# Nanobody design against Regulator of ribonuclease activity B

The target is Regulator of ribonuclease activity B from Balneolaceae. The site is a helical face that mixes hydrophobic and polar side chains, together with the adjoining loop and strand. All structures here are models, and every effect on binding is a prediction drawn from them rather than a measurement.

Target sequence: MKRSENINQEVVNNITRFGGDLDEERPVDFFLYFPSEYAAVQVEVELINLRFYTEVRYDELTEDWGLFANKKMNVTTERLEDIGNWMEQLANKYGGQYDGWGTVI

Starting nanobody sequence: QVQLQESGGGLVQPGGSLRLSCAASGSLSNIYIMGWYRQTPGNQRELVATILNSGTKLYADSLKGRFTISRENAENTVYLQMNSLKPEDTAIYYCKYIDRRADGDYDFYWGQGTQVTVSS

Predicted starting complex, target first:
């Protein structure tokens, strides 16, 4: 998504601007949402096998199932775009959506 | 040190049933997932069924309705009930346990495998 690409580049720029090392692995959070617990857990199991930390919980406000995933990785624009596309495809396969990612500086 | 031991495999006719079990020895702190995989020669292991500590069960799409996974928490044992067996179910069946440590990382454990053969 073009808007997500701009956001990804801004985060990478901020890491560099504040003296961060792009080669250093950082914890990266990923946020996915699903219409059912079963769909969320199907994706959860795939992510666990790829060594992501995961949590699944029902969100009463949005009335859907959130999947939080976390893994340490190098933060580059290309990697964030690749993972984001992959996360979106994985979520869509099970009727869910990928909502984005975050990291600390 | 954790070791997993499968049992219940064997030779069965098409349409028959088998029940696989897998027991863990040693100390496990927080088993998050138990599951069954199977492998034919020359192929990668494929998921058959998995059960989470929440009780949620997942199955490979082609196996829905024929196989049932269940667990017994008191003995850290997982079961696979296999009904209506077909020759294509012939494989080595492996159990897998995933322990989630307090730091959020995982320890993966595999059993040694048990042969299931379906032929007339």
């Amino acid at each position: 998504m073009k808007r997500s690409e701009n956001i990804n580049q801004e985060v990478v720029n901020n890491i560099t601007r504040f003296g961060g090392d792009l080669d250093e692995e950082r914890p990266v959070d990923f946020f996915l949402y699903f219409p059912s617990e079963y769909a969320a857990v199907q994706v959860e199991v795939e992510l666990i096998n790829l060594r992501f930390y995961t949590e699944v919980r029902y969100d009463e406000l949005t009335e859907d199932w959130g999947l939080f995933a976390n893994k340490k990785m190098n933060v580059t624009t290309e990697r964030l775009e690749d993972i984001g596309n992959w996360m979106e495809q994985l979520a869509n396969k099970y009727g869910g959506q990928y909502d984005g990612w975050g990291t600390v500086i | 040190q954790v070791q997993l031991q499968e049992s219940g495999g064997g030779l069965v006719q098409p349409g028959g049933s088998l029940r696989l079990s897998c027991a863990a020895s040693g100390s496990l702190s927080n088993i998050y997932i138990m599951g069954w995989y199977r492998q034919t020669p020359g192929n990668q292991r494929e998921l058959v069924a998995t059960i989470l500590n929440s009780g949620t069960k997942l199955y490979a799409d082609s196996l829905k309705g024929r196989f049932t996974i269940s667990r017994e928490n008191a003995e850290n044992t997982v079961y696979l009930q296999m009904n209506s067996l077909k020759p294509e179910d012939t494989a080595i069946y492996y159990c897998k346990y995933i322990d989630r440590r307090a730091d959020g990382d995982y320890d993966f454990y595999w059993g040694q495998g048990t042969q299931v053969t379906v032929s007339s």

Numbering is sequential along each chain, not by an antibody scheme. At the start, the binder's CDR1 meets target Glu44 and Ile48, and CDR2 lies against target Tyr38, Val41, Gln42 and Val45. CDR3 covers the stretch from target Ile48 to Thr54. Each mutant changes the binder and is built on, and compared with, the running best.

1. Gly104Tyr with Tyr106Trp, both in CDR3, is predicted to bind better than the start. Gly104 only grazes target Tyr53, whereas the tyrosine rests against Tyr53 and Asn70. Trp106 keeps the packing on target Ile48 and Tyr53 and the hydrogen bonds to Arg51 and the Phe52 backbone, while trading packing on Phe52 for Thr54. Elsewhere, binder Arg100 gains a hydrogen bond to target Tyr53, and binder Ile33 and Thr56 loosen from the helix. The larger aromatic surfaces plausibly cover the strand better, though neither change can be credited alone. Both are carried forward.

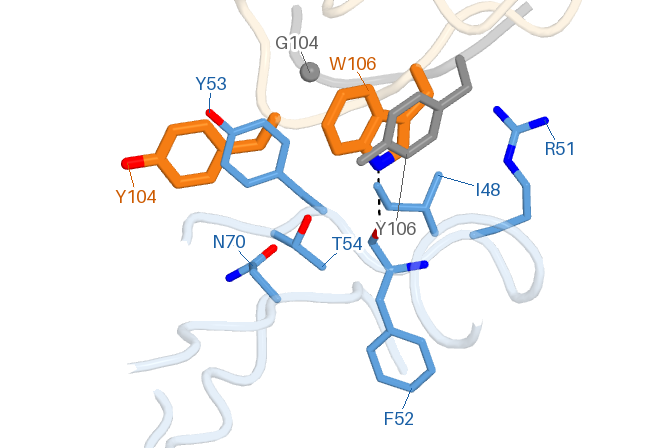
Gly104Tyr and Tyr106Trp, with old side chains gray, new ones orange, and target Ile48, Arg51, Phe52, Tyr53, Thr54 and Asn70 blue. The close-ups each come from a single predicted structure, whose polar contacts are dashed; a bond that most other predictions lack is treated as absent in the text.

2. Tyr32His, in CDR1, leaves predicted binding about the same. Histidine preserves the hydrogen bond and packing with target Glu44 but no longer reaches Ile48, while binder Thr56 regains contact with target Val41. A smaller ring that can still donate a hydrogen bond to the carboxylate appears sufficient. The running best keeps Tyr32.

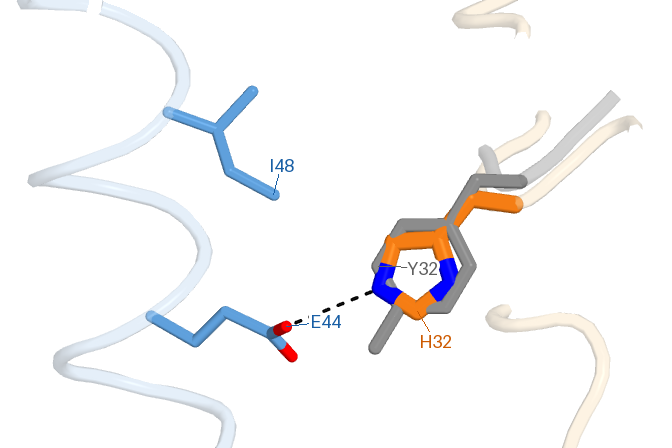
Tyr32His beside target Glu44 and Ile48.

3. Ile33Asp in CDR1 with Leu58Phe in CDR2 comes out far behind in the prediction. Beforehand, Ile33 sits at the edge of target Val45 and Ile48, and Leu58 lies against Tyr38, Val41, Gln42 and Val45. The mutant cannot be placed reliably, so its contacts are unknown. A charge beside hydrophobic side chains could be costly, but its effect cannot be separated from the phenylalanine's. Neither change is kept.

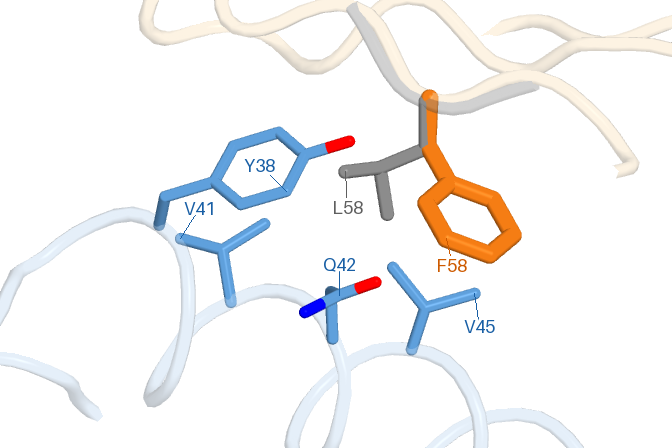
Leu58Phe laid onto the earlier design's pose, with target Tyr38, Val41, Gln42 and Val45.

4. Leu58Thr with Tyr104Trp is computed to be roughly neutral. The shorter threonine retains target Tyr38, Val41 and Gln42 but gives up Val45. Tryptophan at 104 adds target Phe68 to the existing contacts with Tyr53 and Asn70. A loss on the helix may offset a gain on the strands, or both changes may matter little. The running best is unchanged.

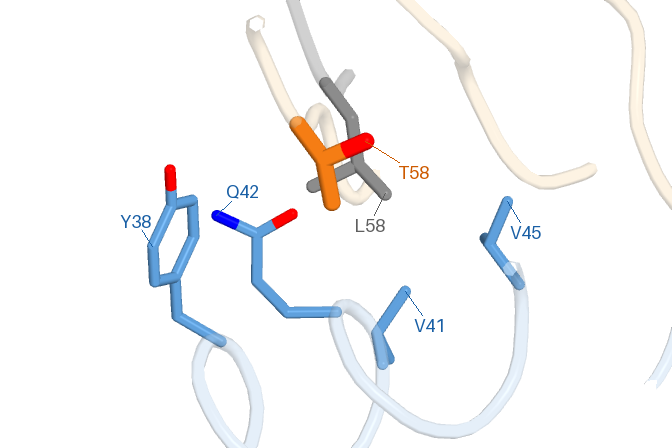
Leu58Thr with target Tyr38, Val41, Gln42 and Val45.

5. With Trp106Phe, predicted binding is weaker. Phenylalanine still lies against target Ile48 and Tyr53, and its backbone still bonds to Arg51. It loses the packing on target Thr54 and the hydrogen bond to the Phe52 backbone. Tyrosine and tryptophan both make that bond and both carry a side-chain donor, which suggests that the position benefits from a donor as well as a ring. Trp106 stays.

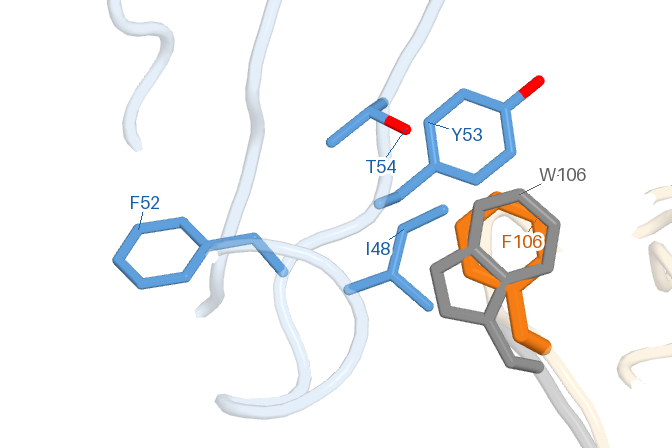
Trp106Phe among target Ile48, Phe52, Tyr53 and Thr54.

6. Leu52Tyr, in CDR2, comes out about level in the prediction. Leucine contacts target Val41; tyrosine keeps that contact, reaches Glu44, and hydrogen-bonds to Glu44 and the Val41 backbone. Binder Phe108 meanwhile loses its packing on target Asn49. The new bonds may only repay the cost of taking polar groups out of water. Leu52 is retained.

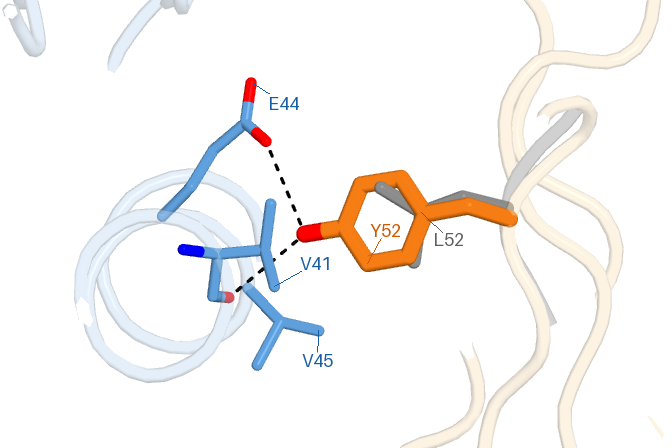
Leu52Tyr near target Val41, Glu44 and Val45.

7. Arg100Phe, in CDR3, is less likely to bind, by the model. Arginine lies along target Tyr53 and hydrogen-bonds to it and to the Thr54 backbone. The mutant adopts a different pose, with the phenylalanine against target Leu50, Phe52 and Trp86. Arginine's directional bonds probably help set the binder's orientation, a job that a nonpolar ring cannot take over. The change is dropped.

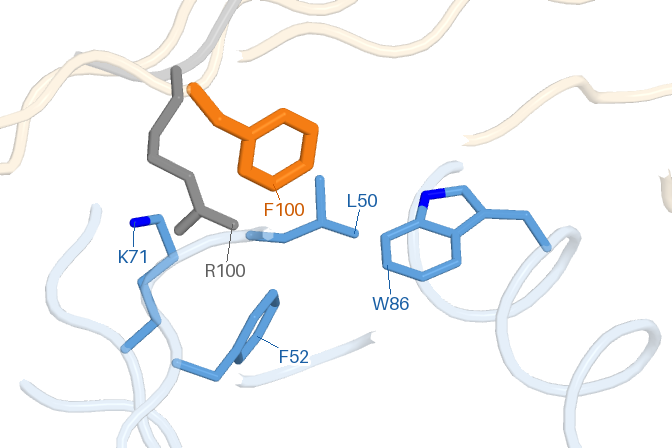
Arg100Phe with the old binder laid onto the new pose, showing target Leu50, Phe52, Lys71 and Trp86.

8. Asp105Lys, in CDR3, is computed to be unfavorable. Aspartate forms a salt bridge with target Arg51, whereas lysine merely brushes Tyr53. Binder Arg100 also loses its packing on target Tyr53, and the backbone of binder Trp106 loses its bond to Arg51. Reversing the charge near an arginine plausibly unsettles this part of the loop. Asp105 stays.

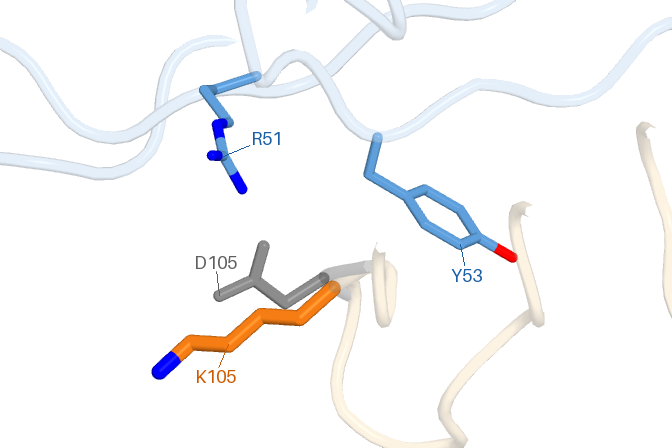
Asp105Lys with target Arg51 and Tyr53.

9. Trp106Gly is predicted to bind far worse. It removes the side chain that covers target Ile48, Tyr53 and Thr54 and bonds to the Phe52 backbone, and no dependable complex emerges. Losing that surface is the likely cause, perhaps compounded by the flexibility that glycine gives CDR3. The mutant is set aside.

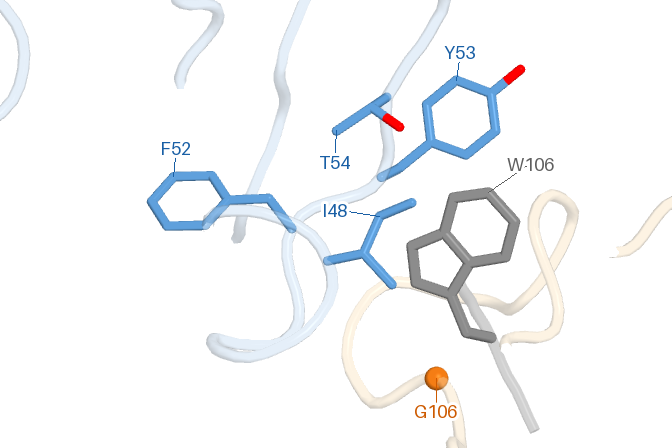
Trp106Gly with target Ile48, Phe52, Tyr53 and Thr54.

10. Asp105Ile makes predicted binding much weaker. The salt bridge to target Arg51 gives way to a glancing contact with Tyr53, and binder Trp106 slips off target Thr54. The contacts do not explain why this costs more than reversing the charge. A branched hydrophobic residue may suit the loop's shape or exposure poorly. The aspartate is kept.

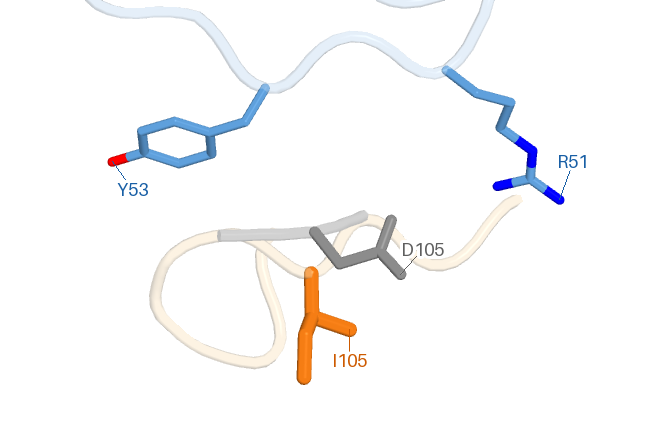
Asp105Ile beside target Arg51 and Tyr53.

11. Tyr32Ile is far less likely to bind, by the model. Tyrosine hydrogen-bonds to target Glu44 and rests on Glu44 and Ile48, while the mutant's placement is too uncertain to read. Since histidine is tolerated without touching Ile48, the important feature is probably a flat, polar side chain that can bond to Glu44. Tyr32 remains.

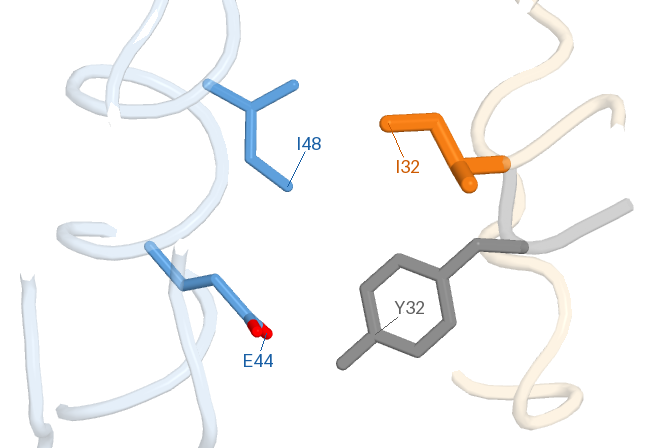
Tyr32Ile with target Glu44 and Ile48.

12. Thr56Ile, in CDR2, comes out ahead in the prediction. Threonine hardly reaches target Glu37 and Val41, but isoleucine settles against Glu37, Tyr38 and Val41. It keeps threonine's branching while replacing the hydroxyl with a longer hydrocarbon arm, which likely suits the valine and aromatic ring at this end of the helix. Ile56 joins the running best.

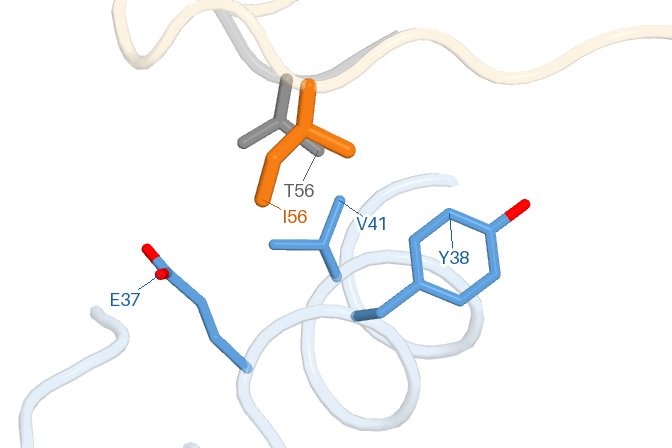
Thr56Ile beside target Glu37, Tyr38 and Val41.

13. Trp106Ser is computed to be strongly unfavorable. In the running best, tryptophan still spans target Ile48, Tyr53 and Thr54 and bonds to the Phe52 backbone. With serine, the model finds no trustworthy arrangement. Read alongside phenylalanine and glycine, this suggests that aromatic bulk is the main requirement and that a small donor cannot replace it. Trp106 is retained.

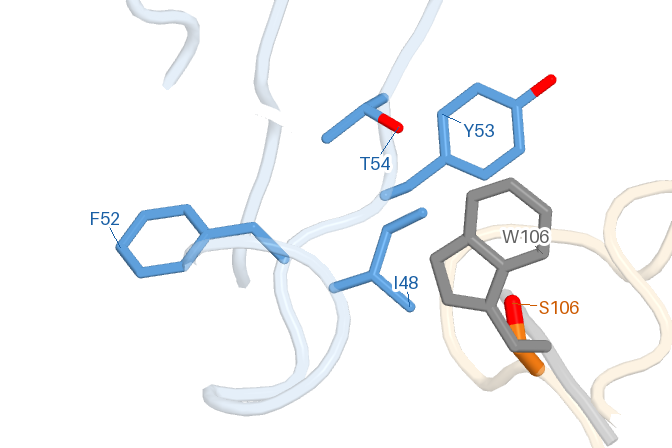
Trp106Ser laid onto the earlier design's pose, with target Ile48, Phe52, Tyr53 and Thr54.

14. With Leu58Trp, predicted binding is stronger. Leucine touches target Tyr38, Gln42 and Val45, whereas tryptophan lies across Gln42, Val45 and Glu46 and hydrogen-bonds to the Gln42 backbone. The binder's Lys57 backbone now bonds to target Gln42, framework Leu47 meets target Asn49, and framework Asp61 forms a salt bridge with target Lys93. In exchange, binder Tyr32 and Ile98 leave target Ile48, and binder Lys96 loses its bond to Asn49. The benefit may come from both the indole's fit and this wider rearrangement. Trp58 is carried forward.

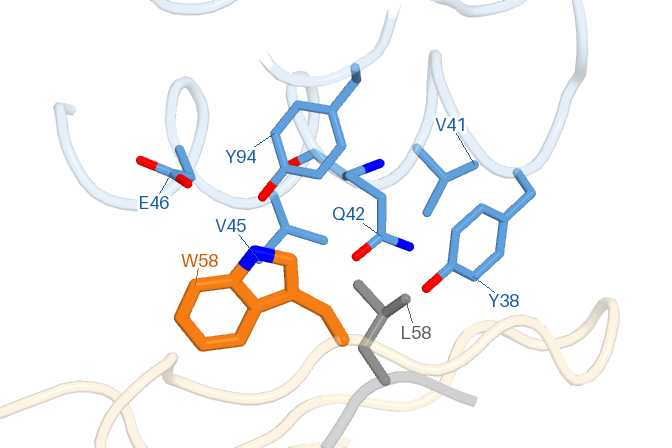
Leu58Trp with target Tyr38, Val41, Gln42, Val45, Glu46 and Tyr94.

15. Leu52Phe is predicted to bind much worse. The ring adds target Val45 to the Val41 contact, and binder Tyr32, Lys96 and Ile98 recover the contacts lost with Leu58Trp. However, framework Tyr37 and Leu47 lose their hold on target Asn49, and the binder's Lys57 backbone loses its bond to Gln42. The ring may disturb the seating that accompanies Trp58. Tyrosine is neutral here in an earlier background, so size alone is an incomplete explanation. Leu52 stays.

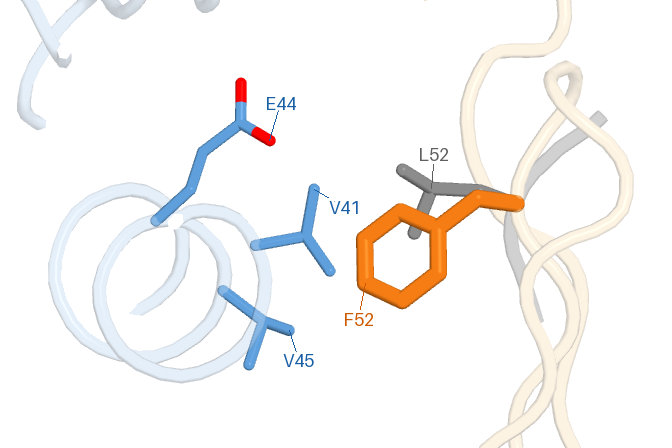
Leu52Phe near target Val41, Glu44 and Val45.

16. Lys57Phe, in CDR2, comes out behind in the prediction. The backbone hydrogen bond to target Gln42 disappears, and phenylalanine only skims Tyr38. Binder Trp58 trades target Glu46 for Tyr38, and framework Leu47 and Asp61 part from target Asn49 and Lys93, although CDR1 gains packing on target Val45 and Ile48. A residue that binds through its backbone can apparently still influence how its neighbors sit. Lys57 is kept.

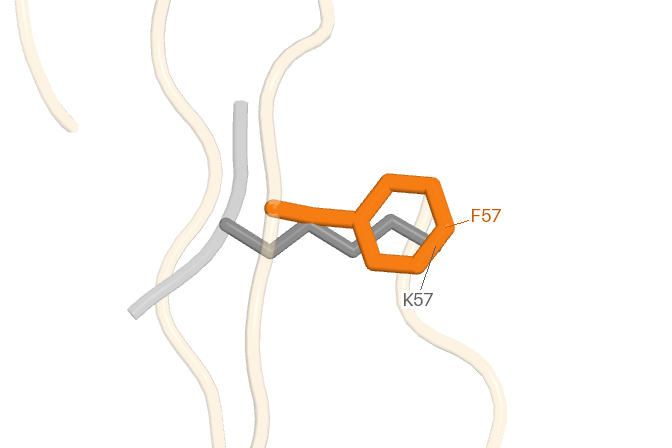
Lys57Phe, with no target residue close enough to be drawn.

17. Ser54Lys in CDR2 with Asp105Gln in CDR3 is much less likely to bind, by the model. Lysine turns a marginal contact with target Glu37 into a salt bridge, while binder Ile56 loses its packing on target Tyr38. Asp105 no longer bridges to target Arg51 in the running best, and both it and glutamine only graze Tyr53. These contacts do not account for so large a drop. The other replacements of Asp105 cast suspicion on the glutamine, but neither change is isolated, and neither is kept.

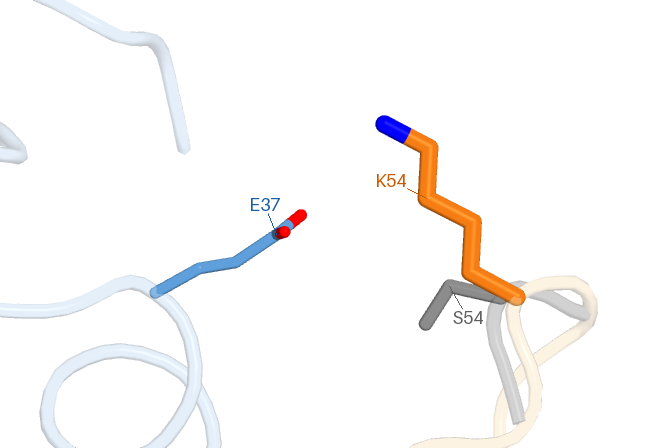
Ser54Lys beside target Glu37.

18. For Arg100Pro, predicted binding is far weaker. Arginine hydrogen-bonds to target Tyr53 and the Thr54 backbone, and the mutant has no well-defined position on the target. Proline cannot donate those bonds and also restricts the backbone, so it may distort CDR3 as well. Arg100 remains.

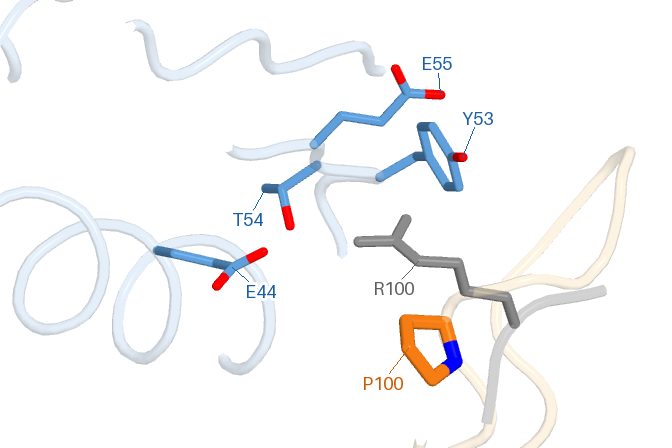
Arg100Pro laid onto the earlier design's pose, with target Glu44, Tyr53, Thr54 and Glu55.

The overall best is mutant 14, which carries Thr56Ile, Leu58Trp, Gly104Tyr and Tyr106Trp. It is predicted to bind far better than the start, and its interface is modeled with confidence.

Final sequence: QVQLQESGGGLVQPGGSLRLSCAASGSLSNIYIMGWYRQTPGNQRELVATILNSGIKWYADSLKGRFTISRENAENTVYLQMNSLKPEDTAIYYCKYIDRRADYDWDFYWGQGTQVTVSS

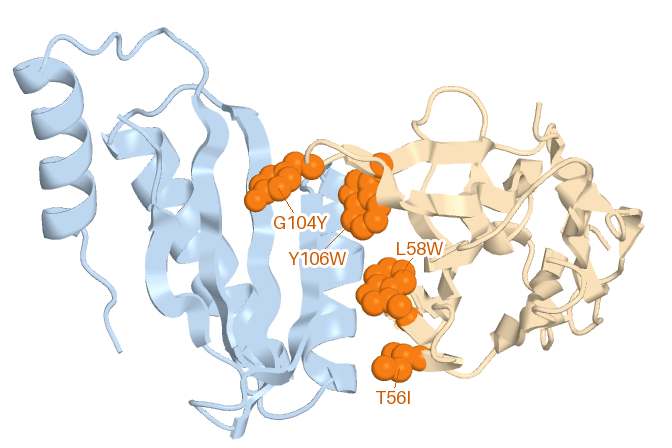
The whole final complex, with the target pale blue, the binder pale orange, and side chains that differ from the start as orange spheres.

Around target Ile48, Tyr53 and Thr54, the predictions favor a CDR3 that combines aromatic surface with hydrogen-bond donors. Binder position 106 suits a large ring able to bond to the target's Phe52 backbone, and position 100 suits arginine. Position 104 accommodates an aromatic against target Tyr53, Phe68 and Asn70, though its separate contribution is untested. Aspartate is preferred at binder position 105, even though its salt bridge is absent from the final model.

Along the target helix, the predictions favor a polar ring at binder position 32 facing Glu44, leucine at 52 and isoleucine at 56 over Val41, and tryptophan at 58 across Gln42, Val45 and Glu46. The binder's Lys57 backbone and framework Tyr37, Leu47 and Asp61 complete this face. The predictions argue against small residues at 106, isoleucine at 32, lysine or isoleucine at 105, proline or phenylalanine at 100, and phenylalanine at 52 or 57 alongside Trp58. Added local contact is not enough for a predicted gain, so each change is best judged by what the whole interface keeps and loses.